Interviewer: The target is a DUF3558 domain-containing protein from Streptomyces: MRVKTGTGTATVLLVVSALFVPGCGAEPSKGAGTPGTGAASRPAAGADAGAGSGTSAAEFSTVFNTEQKIQAALPDPASMKGWKPKTGSANVVEQPTPPAQCGPDWDCAAVADGSAKFEEVGENVVFHLRAFTDQPTAQDACRKEATQMAKYTKAEVAPLDGATSHAYYRNAGGLDGINVSLCLGTVVGRVTIEGGGSNLDPKTAHSMARILIDRVRKAAAAS

The starting minibinder is: PSLEDIKEFFKEFLKEVKEIVTKYIAYIIYKIEEFLKAYEESGGENFEELFKELIEDIRFEIGEMFREIRYFTKFLVRKYLLGDKNAFENLFQ

Predicted complex (target, then binder):
């Protein structure tokens, strides 16, 4: 089902979108390839990297380049029973950045993206997807993301069938979240679990990542 | 959109953007703390390499922050300014 827009509403969308279009701060992030935090407590050797985490990543050539395809690949309320739906979006990137113009540690070549956020008792689960035109481009984006994430503390999340995964904690100071970056087919996914103080559970991160992988694989098979 | 829809859009936008920015400031503060620790542990050596890495890490966090703000803003535009009162549900149909 598609959202209908009126003529006056289209004008408002254009003005607001111009204020918040990625171009207004859209320089791709240029992360360092070296561990900025590894000098103290982070295992630099944690870059053994989840590649081949005892599983093989799903392979498919489906290009998730419409809102409907991104919508189908995101976890929905039925997949997330017990969690309150909060926000979500599915977007087509109107003018994707060519891969050659993206920075070395960031891939801005996505042709579509989306997110879905859910909440339970002070915890949030956020699912993100970035979709690319082909598997080599998505794999390259995934490698660049894994290189950046190797700077963070490794989280002990069990291997996930159907994806190459990298799990990590993104900050310290008691605001920790567990993040799982997922490489499969033509997409790069991420699951973020935030909130709940210091009681972030790697088993929950694993379960949520499982849900996202299964949704993406079903959406790829259905197209 | 109605005047009330516009008011709710900005109310929710400012509330959530404040939360997002606060989170990424915390991420950046953590990166600064790790930089200072690494510099101290090096005995005051490698400043240029460590600082370059810090700046690149900050750029990464700022990029992630704007991506998250963009996602949220597009949801609010659809919900309040385009009149899709069931924007979350319609995402999954």
């Amino acid at each position: 089902m598609r959202v209908k827009t009126g003529t006056g509403t289209a004008t408002v969308l254009l003005v607001v979108s111009a204020l918040f279009v990625p171009g207004c701060g859209a320089e791709p992030s240029k992360g360092a390839g070296t561990p900025g935090t590894g000098a103290a407590s982070r295992p630099a050797a944690g870059a053994d990297a989840g590649a081949g985490s005892g599983t093989s990543a799903a392979e498919f050539s489906t290009v998730f380049n419409t809102e409907q395809k991104i919508q189908a690949a995101l976890p929905d309320p039925a997949s997330m029973k017990g969690w309150k739906p909060k926000t979500g979006s599915a977007n087509v990137v109107e003018q994707p950045t060519p891969p050659a113009q993206c920075g070395p540690d960031w891939d801005c070549a996505a042709v579509a993206d989306g997110s879905a956020k859910f909440e339970e008792v002070g915890e949030n689960v956020v699912f993100h997807l970035r979709a690319f035109t082909d598997q080599p481009t998505a794999q390259d984006a995934c490698r660049k993301e894994a290189t950046q994430m190797a700077k963070y503390t490794k989280a002990e999340v069990a291997p996930l069938d159907g994806a190459t995964s990298h799990a990590y904690y993104r900050n310290a100071g008691g605001l920790d979240g567990i993040n799982v970056s997922l490489c499969l087919g033509t997409v790069v996914g991420r699951v973020t679990i935030e909130g709940g103080g210091s009681n972030l559970d790697p088993k929950t991160a694993h379960s949520m990542a499982r849900i996202l992988i299964d949704r993406v694989r079903k959406a790829a098979a259905a197209s | 959109p109605s005047l009330e829809d516009i008011k709710e859009f900005f109310k929710e936008f400012l509330k959530e953007v404040k939360e997002i920015v606060t989170k990424y400031i915390a991420y950046i503060i953590y990166k600064i703390e790790e930089f200072l620790k690494a510099y101290e542990e090096s005995g005051g050596e490698n400043f240029e390499e460590l600082f370059k890495e810090l700046i690149e890490d900050i750029r990464f966090e700022i990029g992630e922050m704007f991506r998250e703000i963009r996602y949220f803003t597009k949801f609010l535009v659809r919900k309040y300014l385009l009149g899709d009162k069931n924007a979350f549900e319609n995402l999954f149909q």

Designer: Every structure and outcome here is computed, and none is a laboratory measurement.

Interviewer: What does E53->S/Q93->I do to the binder?

Designer: Neither E53, in helix 2, nor the terminal Q93 has a lasting contact with the target. The mutant ranks lower than the start, which stays the current lead. S53 makes no steady contact either, and I93 only grazes target Q71, so the contacts leave the drop unexplained.

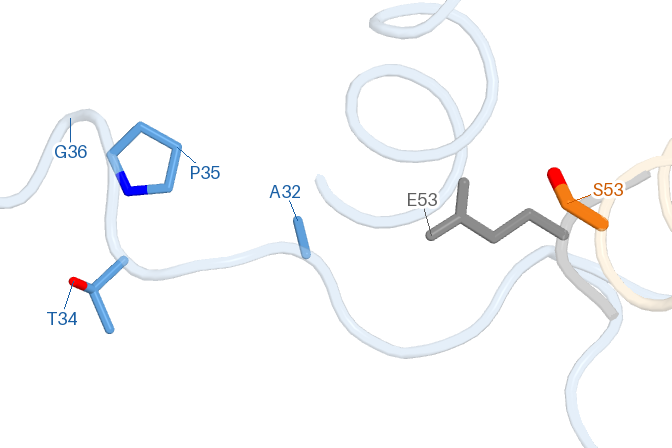
E53->S near target A32, T34, P35 and G36, with the old side chain gray, the new one orange and target residues blue. Here and below, any dashes link polar atoms that lie close in one sampled model; the text goes by what most predictions agree on, which may be fewer bonds.

Interviewer: What about F72->M, also in helix 2?

Designer: F72 rests against target T87, and computed binding is about unchanged with methionine. M72 lets go of T87, while binder Y71 picks up target S89. That suggests the ring's contact is dispensable or compensated. The current lead keeps F72.

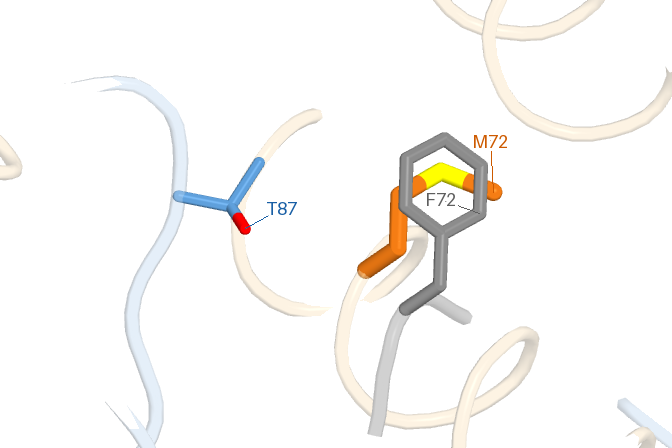
F72->M beside target T87.

Interviewer: How does Y71->H/L91->F fare?

Designer: Y71, in helix 2, lies against target D113, S115 and H128. L91, in helix 3, touches target Q71 and the strand from G88 to A90. The pair is predicted to improve binding and becomes the current lead. H71 hydrogen-bonds to target S89 and D113 and fits against A90, G114 and S115. F91 keeps the leucine's partners and adds target L74. A compact polar ring may suit the strands while the larger hydrophobe fills more space, but neither mutation can take the credit alone.

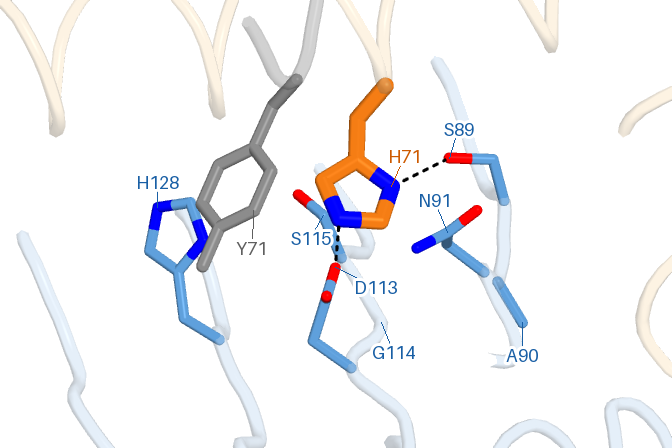
Y71->H among target S89, A90, D113, S115 and H128.

Interviewer: And I55->L on that background?

Designer: I55, in helix 2, has no steady partner on the target. The mutant scores level with the current lead and is not kept. L55 has no partner either, so this conservative swap probably matters little to the interface.

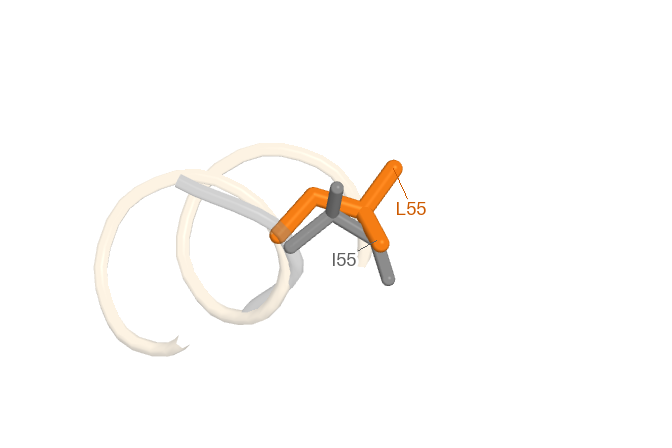
I55->L, with the old binder laid onto the new pose and no target residue close enough to draw.

Interviewer: What happens with E61->P?

Designer: E61, in helix 2, hydrogen-bonds to target Y152 and forms a salt bridge with target R170. Computed binding goes down sharply, so E61 stays. P61 makes neither interaction. Proline also lacks the backbone amide hydrogen that a helix relies on, so the cost may combine lost polar contacts with a distorted helix.

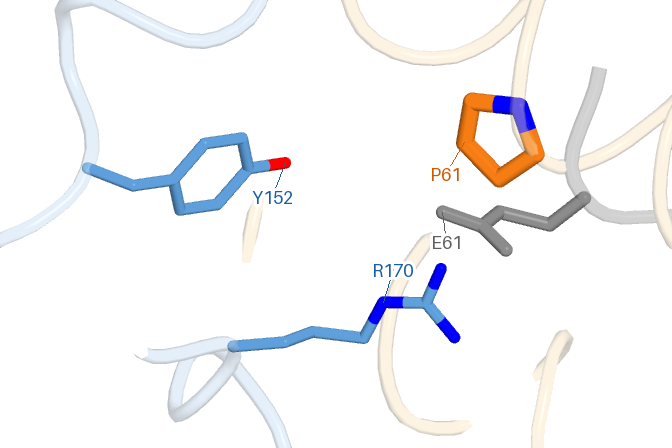
E61->P beside target Y152 and R170.

Interviewer: What about two aromatic swaps, F75->Y/F92->W?

Designer: F75, in helix 2, touches target K86 and T87, and F92, in helix 3, covers the target loop from L74 to P77. Together the swaps are expected to hurt, and both are dropped. Y75 retains only T87, while W92 trades L74 for target A116 and F118. The bulkier, more polar rings may fit less well, though their effects cannot be separated.

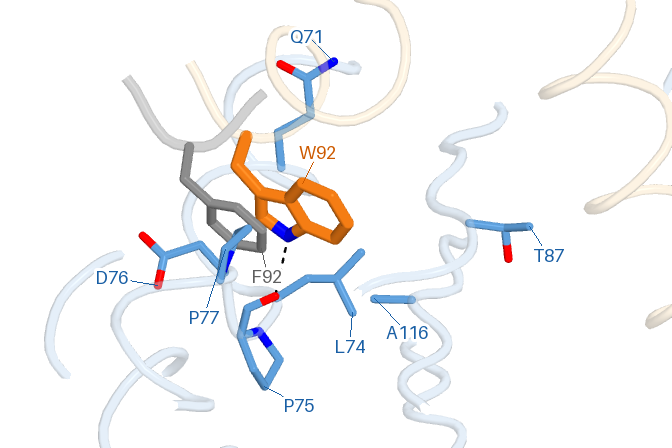
F92->W near target L74, P75, D76, P77 and A116.

Interviewer: And Y30->F, in helix 1?

Designer: Y30 leans on target Y152 and hydrogen-bonds to the backbone of target K151. This mutant scores above the current lead and replaces it. F30 sits against both K151 and Y152. As the binder shifts, its K31 gains a hydrogen bond to target Q148, and its E64 a salt bridge to target R170. Removing the hydroxyl may free the ring to settle more snugly.

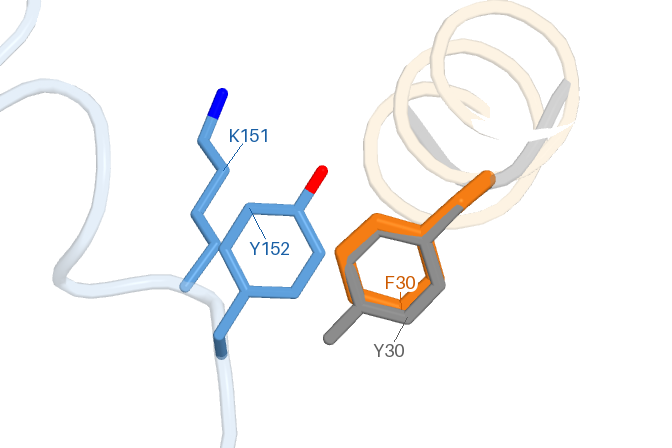
Y30->F beside target K151 and Y152, with the old binder laid onto the new pose.

Interviewer: Where does E56->P/F92->Y land?

Designer: E56, in helix 2, touches target P104, and F92 lies along target L74 to P77. The mutant ranks far lower and is set aside. P56 only brushes target Q148, whereas Y92 keeps the loop contacts and adds a hydrogen bond to the backbone of target P75. A proline disturbing the helix is the likelier cause, although the pair cannot prove it.

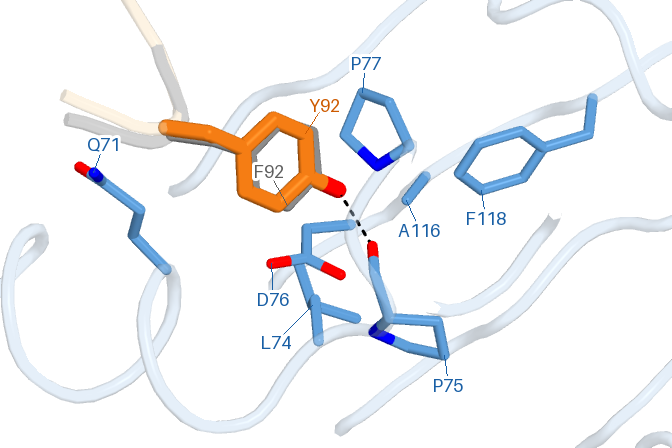
F92->Y along target L74 to P77, with the old binder laid onto the new pose.

Interviewer: What does K23->F do?

Designer: K23, in helix 1, lies against target L175 and forms a salt bridge with target E194. Phenylalanine is predicted to impair binding, so lysine stays. F23 still reaches L175 but cannot pair with E194, and binder E64 loses its bridge to target R170. The positive charge seems to supply something that packing alone does not.

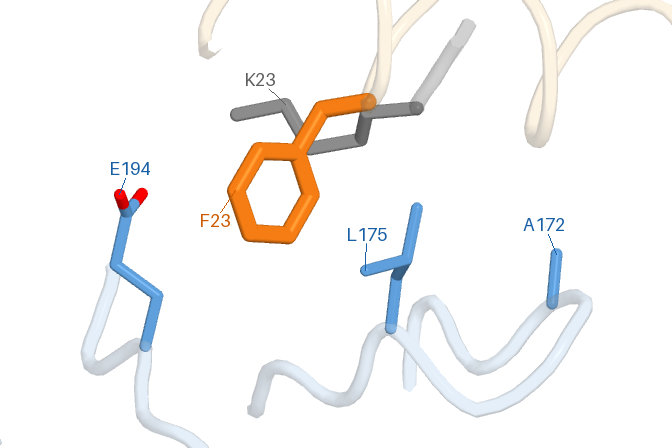
K23->F near target A172, L175 and E194.

Interviewer: How about E53->K/F88->R?

Designer: E53 only skims target T37, while F88, in helix 3, nestles among target P77, F118 and the strand from P85 to G88. The mutant scores far below the current lead. K53 has no steady contact. R88 hydrogen-bonds to the backbone of target P85 and K86 but abandons the rest of the patch. Putting a charge in place of a well-seated ring probably accounts for much of the loss, though K53 may contribute.

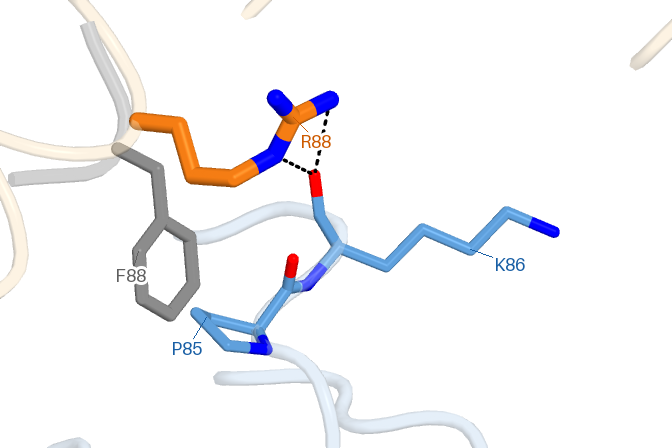
F88->R beside target P85 and K86, with the old binder laid onto the new pose.

Interviewer: Back at position 72, what about F72->W?

Designer: F72 still rests on target T87. With tryptophan, computed binding goes down, and the mutation is not kept. W72 touches T87 too, but binder E16 loses its salt bridge to target K117. Since methionine is tolerated, extra bulk may be the trouble, though the local contacts do not show why.

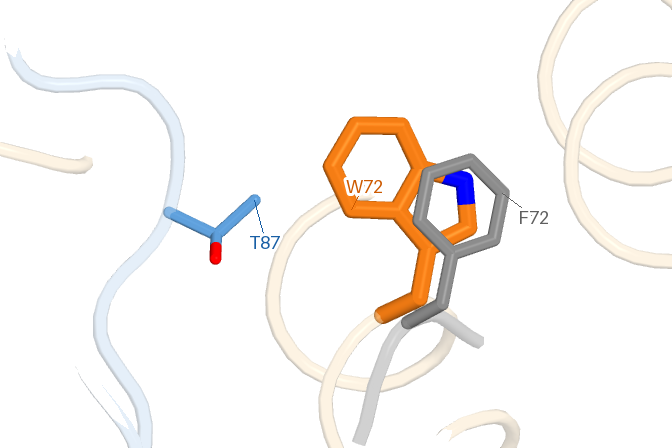
F72->W beside target T87.

Interviewer: And R67->M/F88->Y?

Designer: R67, in helix 2, touches target W106 and D113 and hydrogen-bonds to H128, close to the like charges of target R130 and R190. F88 occupies its patch between target P77, F118 and the strand. The combination ranks lower, leaving the current lead in place. M67 keeps only target D113, and Y88 only target P85. The added hydroxyl may unseat the ring, but both positions lose contacts and either could be responsible.

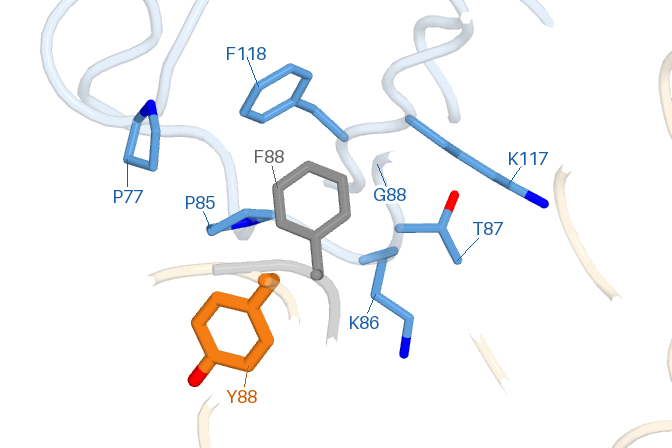
F88->Y near target P77, P85 to G88 and F118.

Interviewer: Does K31->R change anything?

Designer: K31, in helix 1, hydrogen-bonds to target Q148 and lies against target Y152. The ranking hardly moves, and lysine is retained. R31 bonds to the backbone of Q148 but approaches the positive charge of target K151. Either long basic side chain appears acceptable.

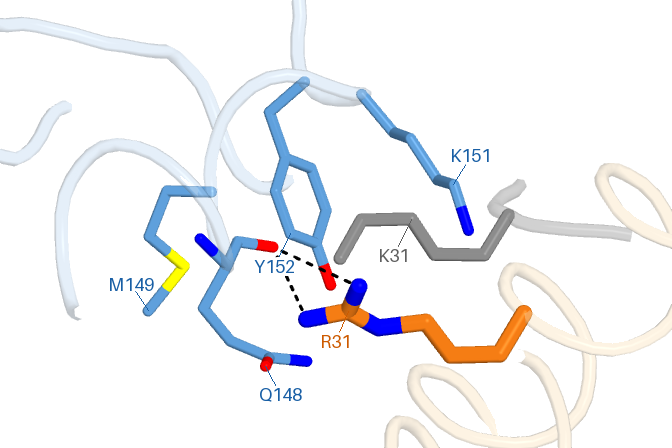
K31->R near target Q148, M149, K151 and Y152.

Interviewer: What about K74->N?

Designer: Binder K74, in helix 2, forms a salt bridge with target E67 and a hydrogen bond to the backbone of target A90. Predicted binding stays about the same, as does the current lead. N74 gives up both and just grazes target S89. Those bonds may be worth little, as is common where water competes for polar groups.

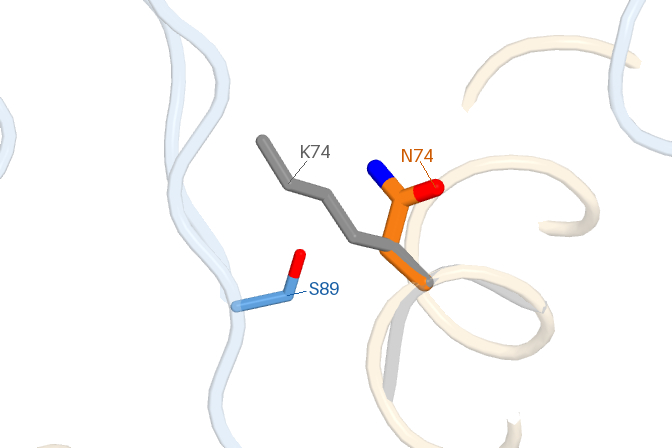
K74->N near target S89, with the old binder laid onto the new pose.

Interviewer: And I62->K?

Designer: I62, in helix 2, makes no lasting contact with the target. Lysine is expected to hurt badly, so isoleucine stays. K62 meets target L19, the pose changes, and binder K31 and D57 lose their hydrogen bonds to target Q148. I62 may support the binder's own hydrophobic core, where a charge would be costly.

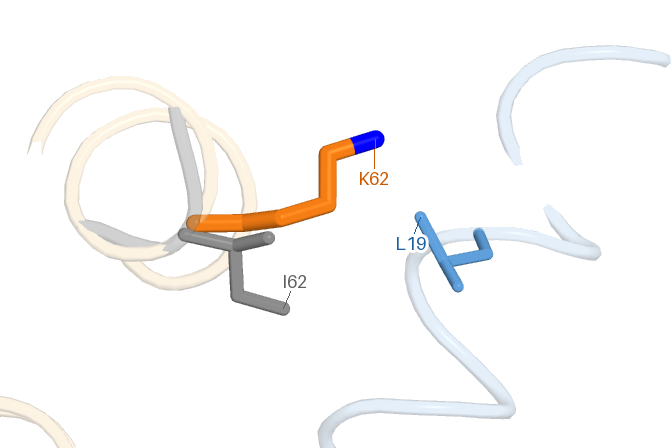
I62->K beside target L19, with the old binder laid onto the new pose.

Interviewer: How does E56->G compare?

Designer: E56 touches target P104. The mutant roughly ties with the current lead and is not carried forward. G56 has only glancing contact with target D105 and Q148. The glutamate therefore looks dispensable, which fits the idea that the earlier proline acts through the backbone.

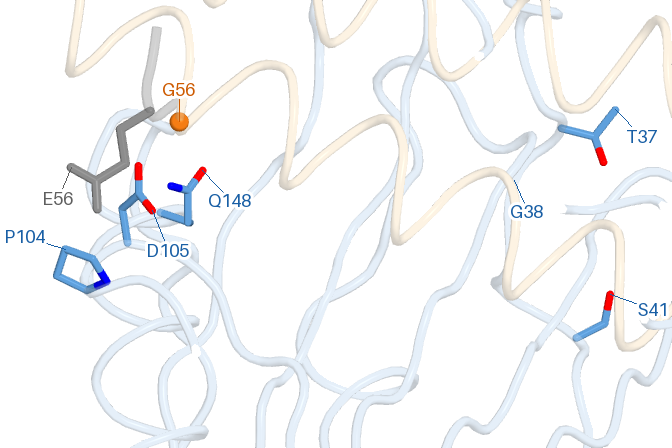
E56->G near target P104, D105 and Q148.

Interviewer: What comes of R59->E/R67->Q, both in helix 2?

Designer: R59 brushes target P28 and T34, and R67 contacts target W106, D113 and H128. The pair is predicted to impair binding, and neither is kept. E59 has no steady partner. Q67 hydrogen-bonds to target D113 and touches R130, while binder F30 slips from target K151 and Y152 to A172. The charge reversal or the shorter side chain could be behind that rearrangement.

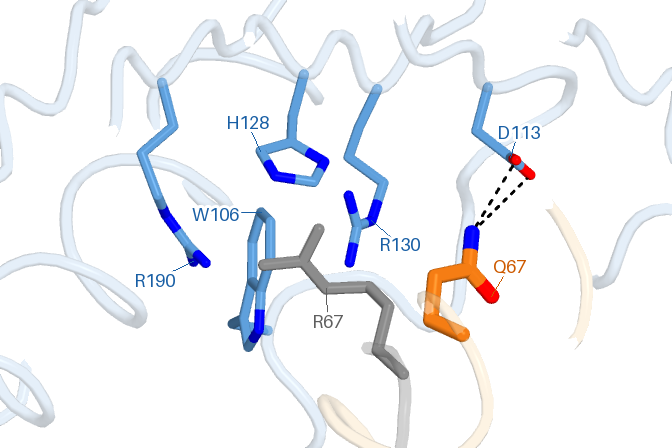
R67->Q among target W106, D113, H128, R130 and R190.

Interviewer: And R67->F by itself?

Designer: R67 again has its hydrogen bond to target H128, with target R130 and R190 nearby. Computed binding goes up, making this the current lead. F67 lies against target D113, H128 and R130, and binder R59 gains a salt bridge to target D105. The ring plausibly relieves charge repulsion while offering a broad surface. Methionine and glutamine also remove the charge, but they miss H128, and each comes with a second mutation. Binder K31 and D57 lose their hydrogen bonds to target Q148 here too, so those look inessential.

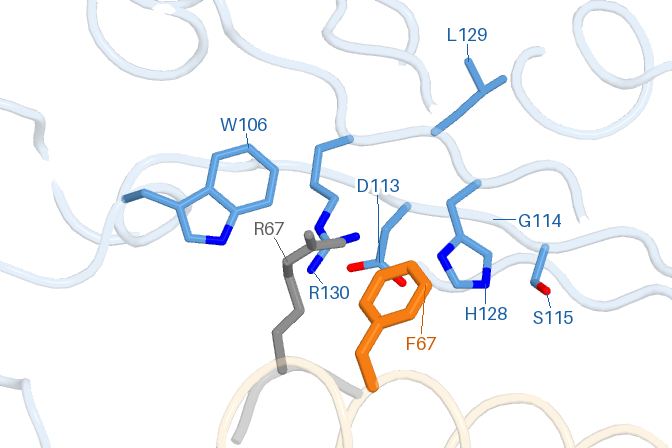
R67->F among target W106, D113, H128 and R130.

Interviewer: Which design ranks highest overall?

Designer: The one carrying Y30->F/R67->F/Y71->H/L91->F scores far above the start, and its interface is predicted with confidence. Its sequence is: PSLEDIKEFFKEFLKEVKEIVTKYIAYIIFKIEEFLKAYEESGGENFEELFKELIEDIRFEIGEMFFEIRHFTKFLVRKYLLGDKNAFENFFQ

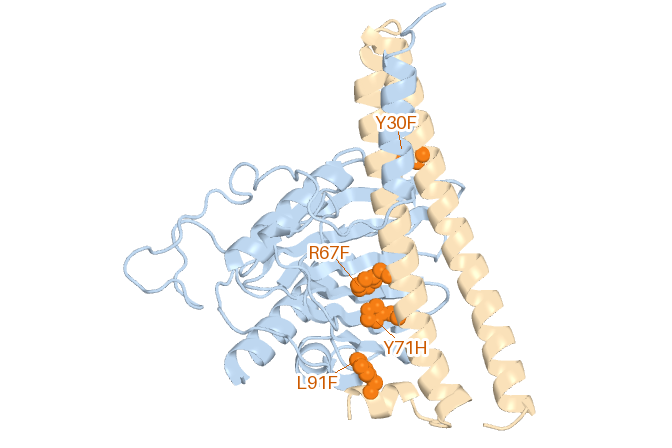
The whole final complex, with the target pale blue, the binder pale orange and side chains that differ from the start as orange spheres.

Interviewer: So what does this target want from a binder?

Designer: The predictions favor aromatic rings on all three helices. These are binder F30 against target K151 and Y152, binder F67 against target H128 and R130, and binder F88, F91 and F92 over the target's L74 to P77 loop and P85 to A90 strand. At binder position 71 they favor a compact ring that hydrogen-bonds to target S89 and D113, at least in company with F91.

They also favor keeping certain charge pairs: binder K23 with target E194, and binder E61 with target R170. Binder positions 31, 55 and 74 look more forgiving. The things to avoid are proline within helix 2, lysine in place of hydrophobic I62, tryptophan at 72, and probably a positive charge facing target R130 and R190. Larger or more polar replacements for binder F88 and F92 also look unfavorable, although that evidence comes only from paired mutations.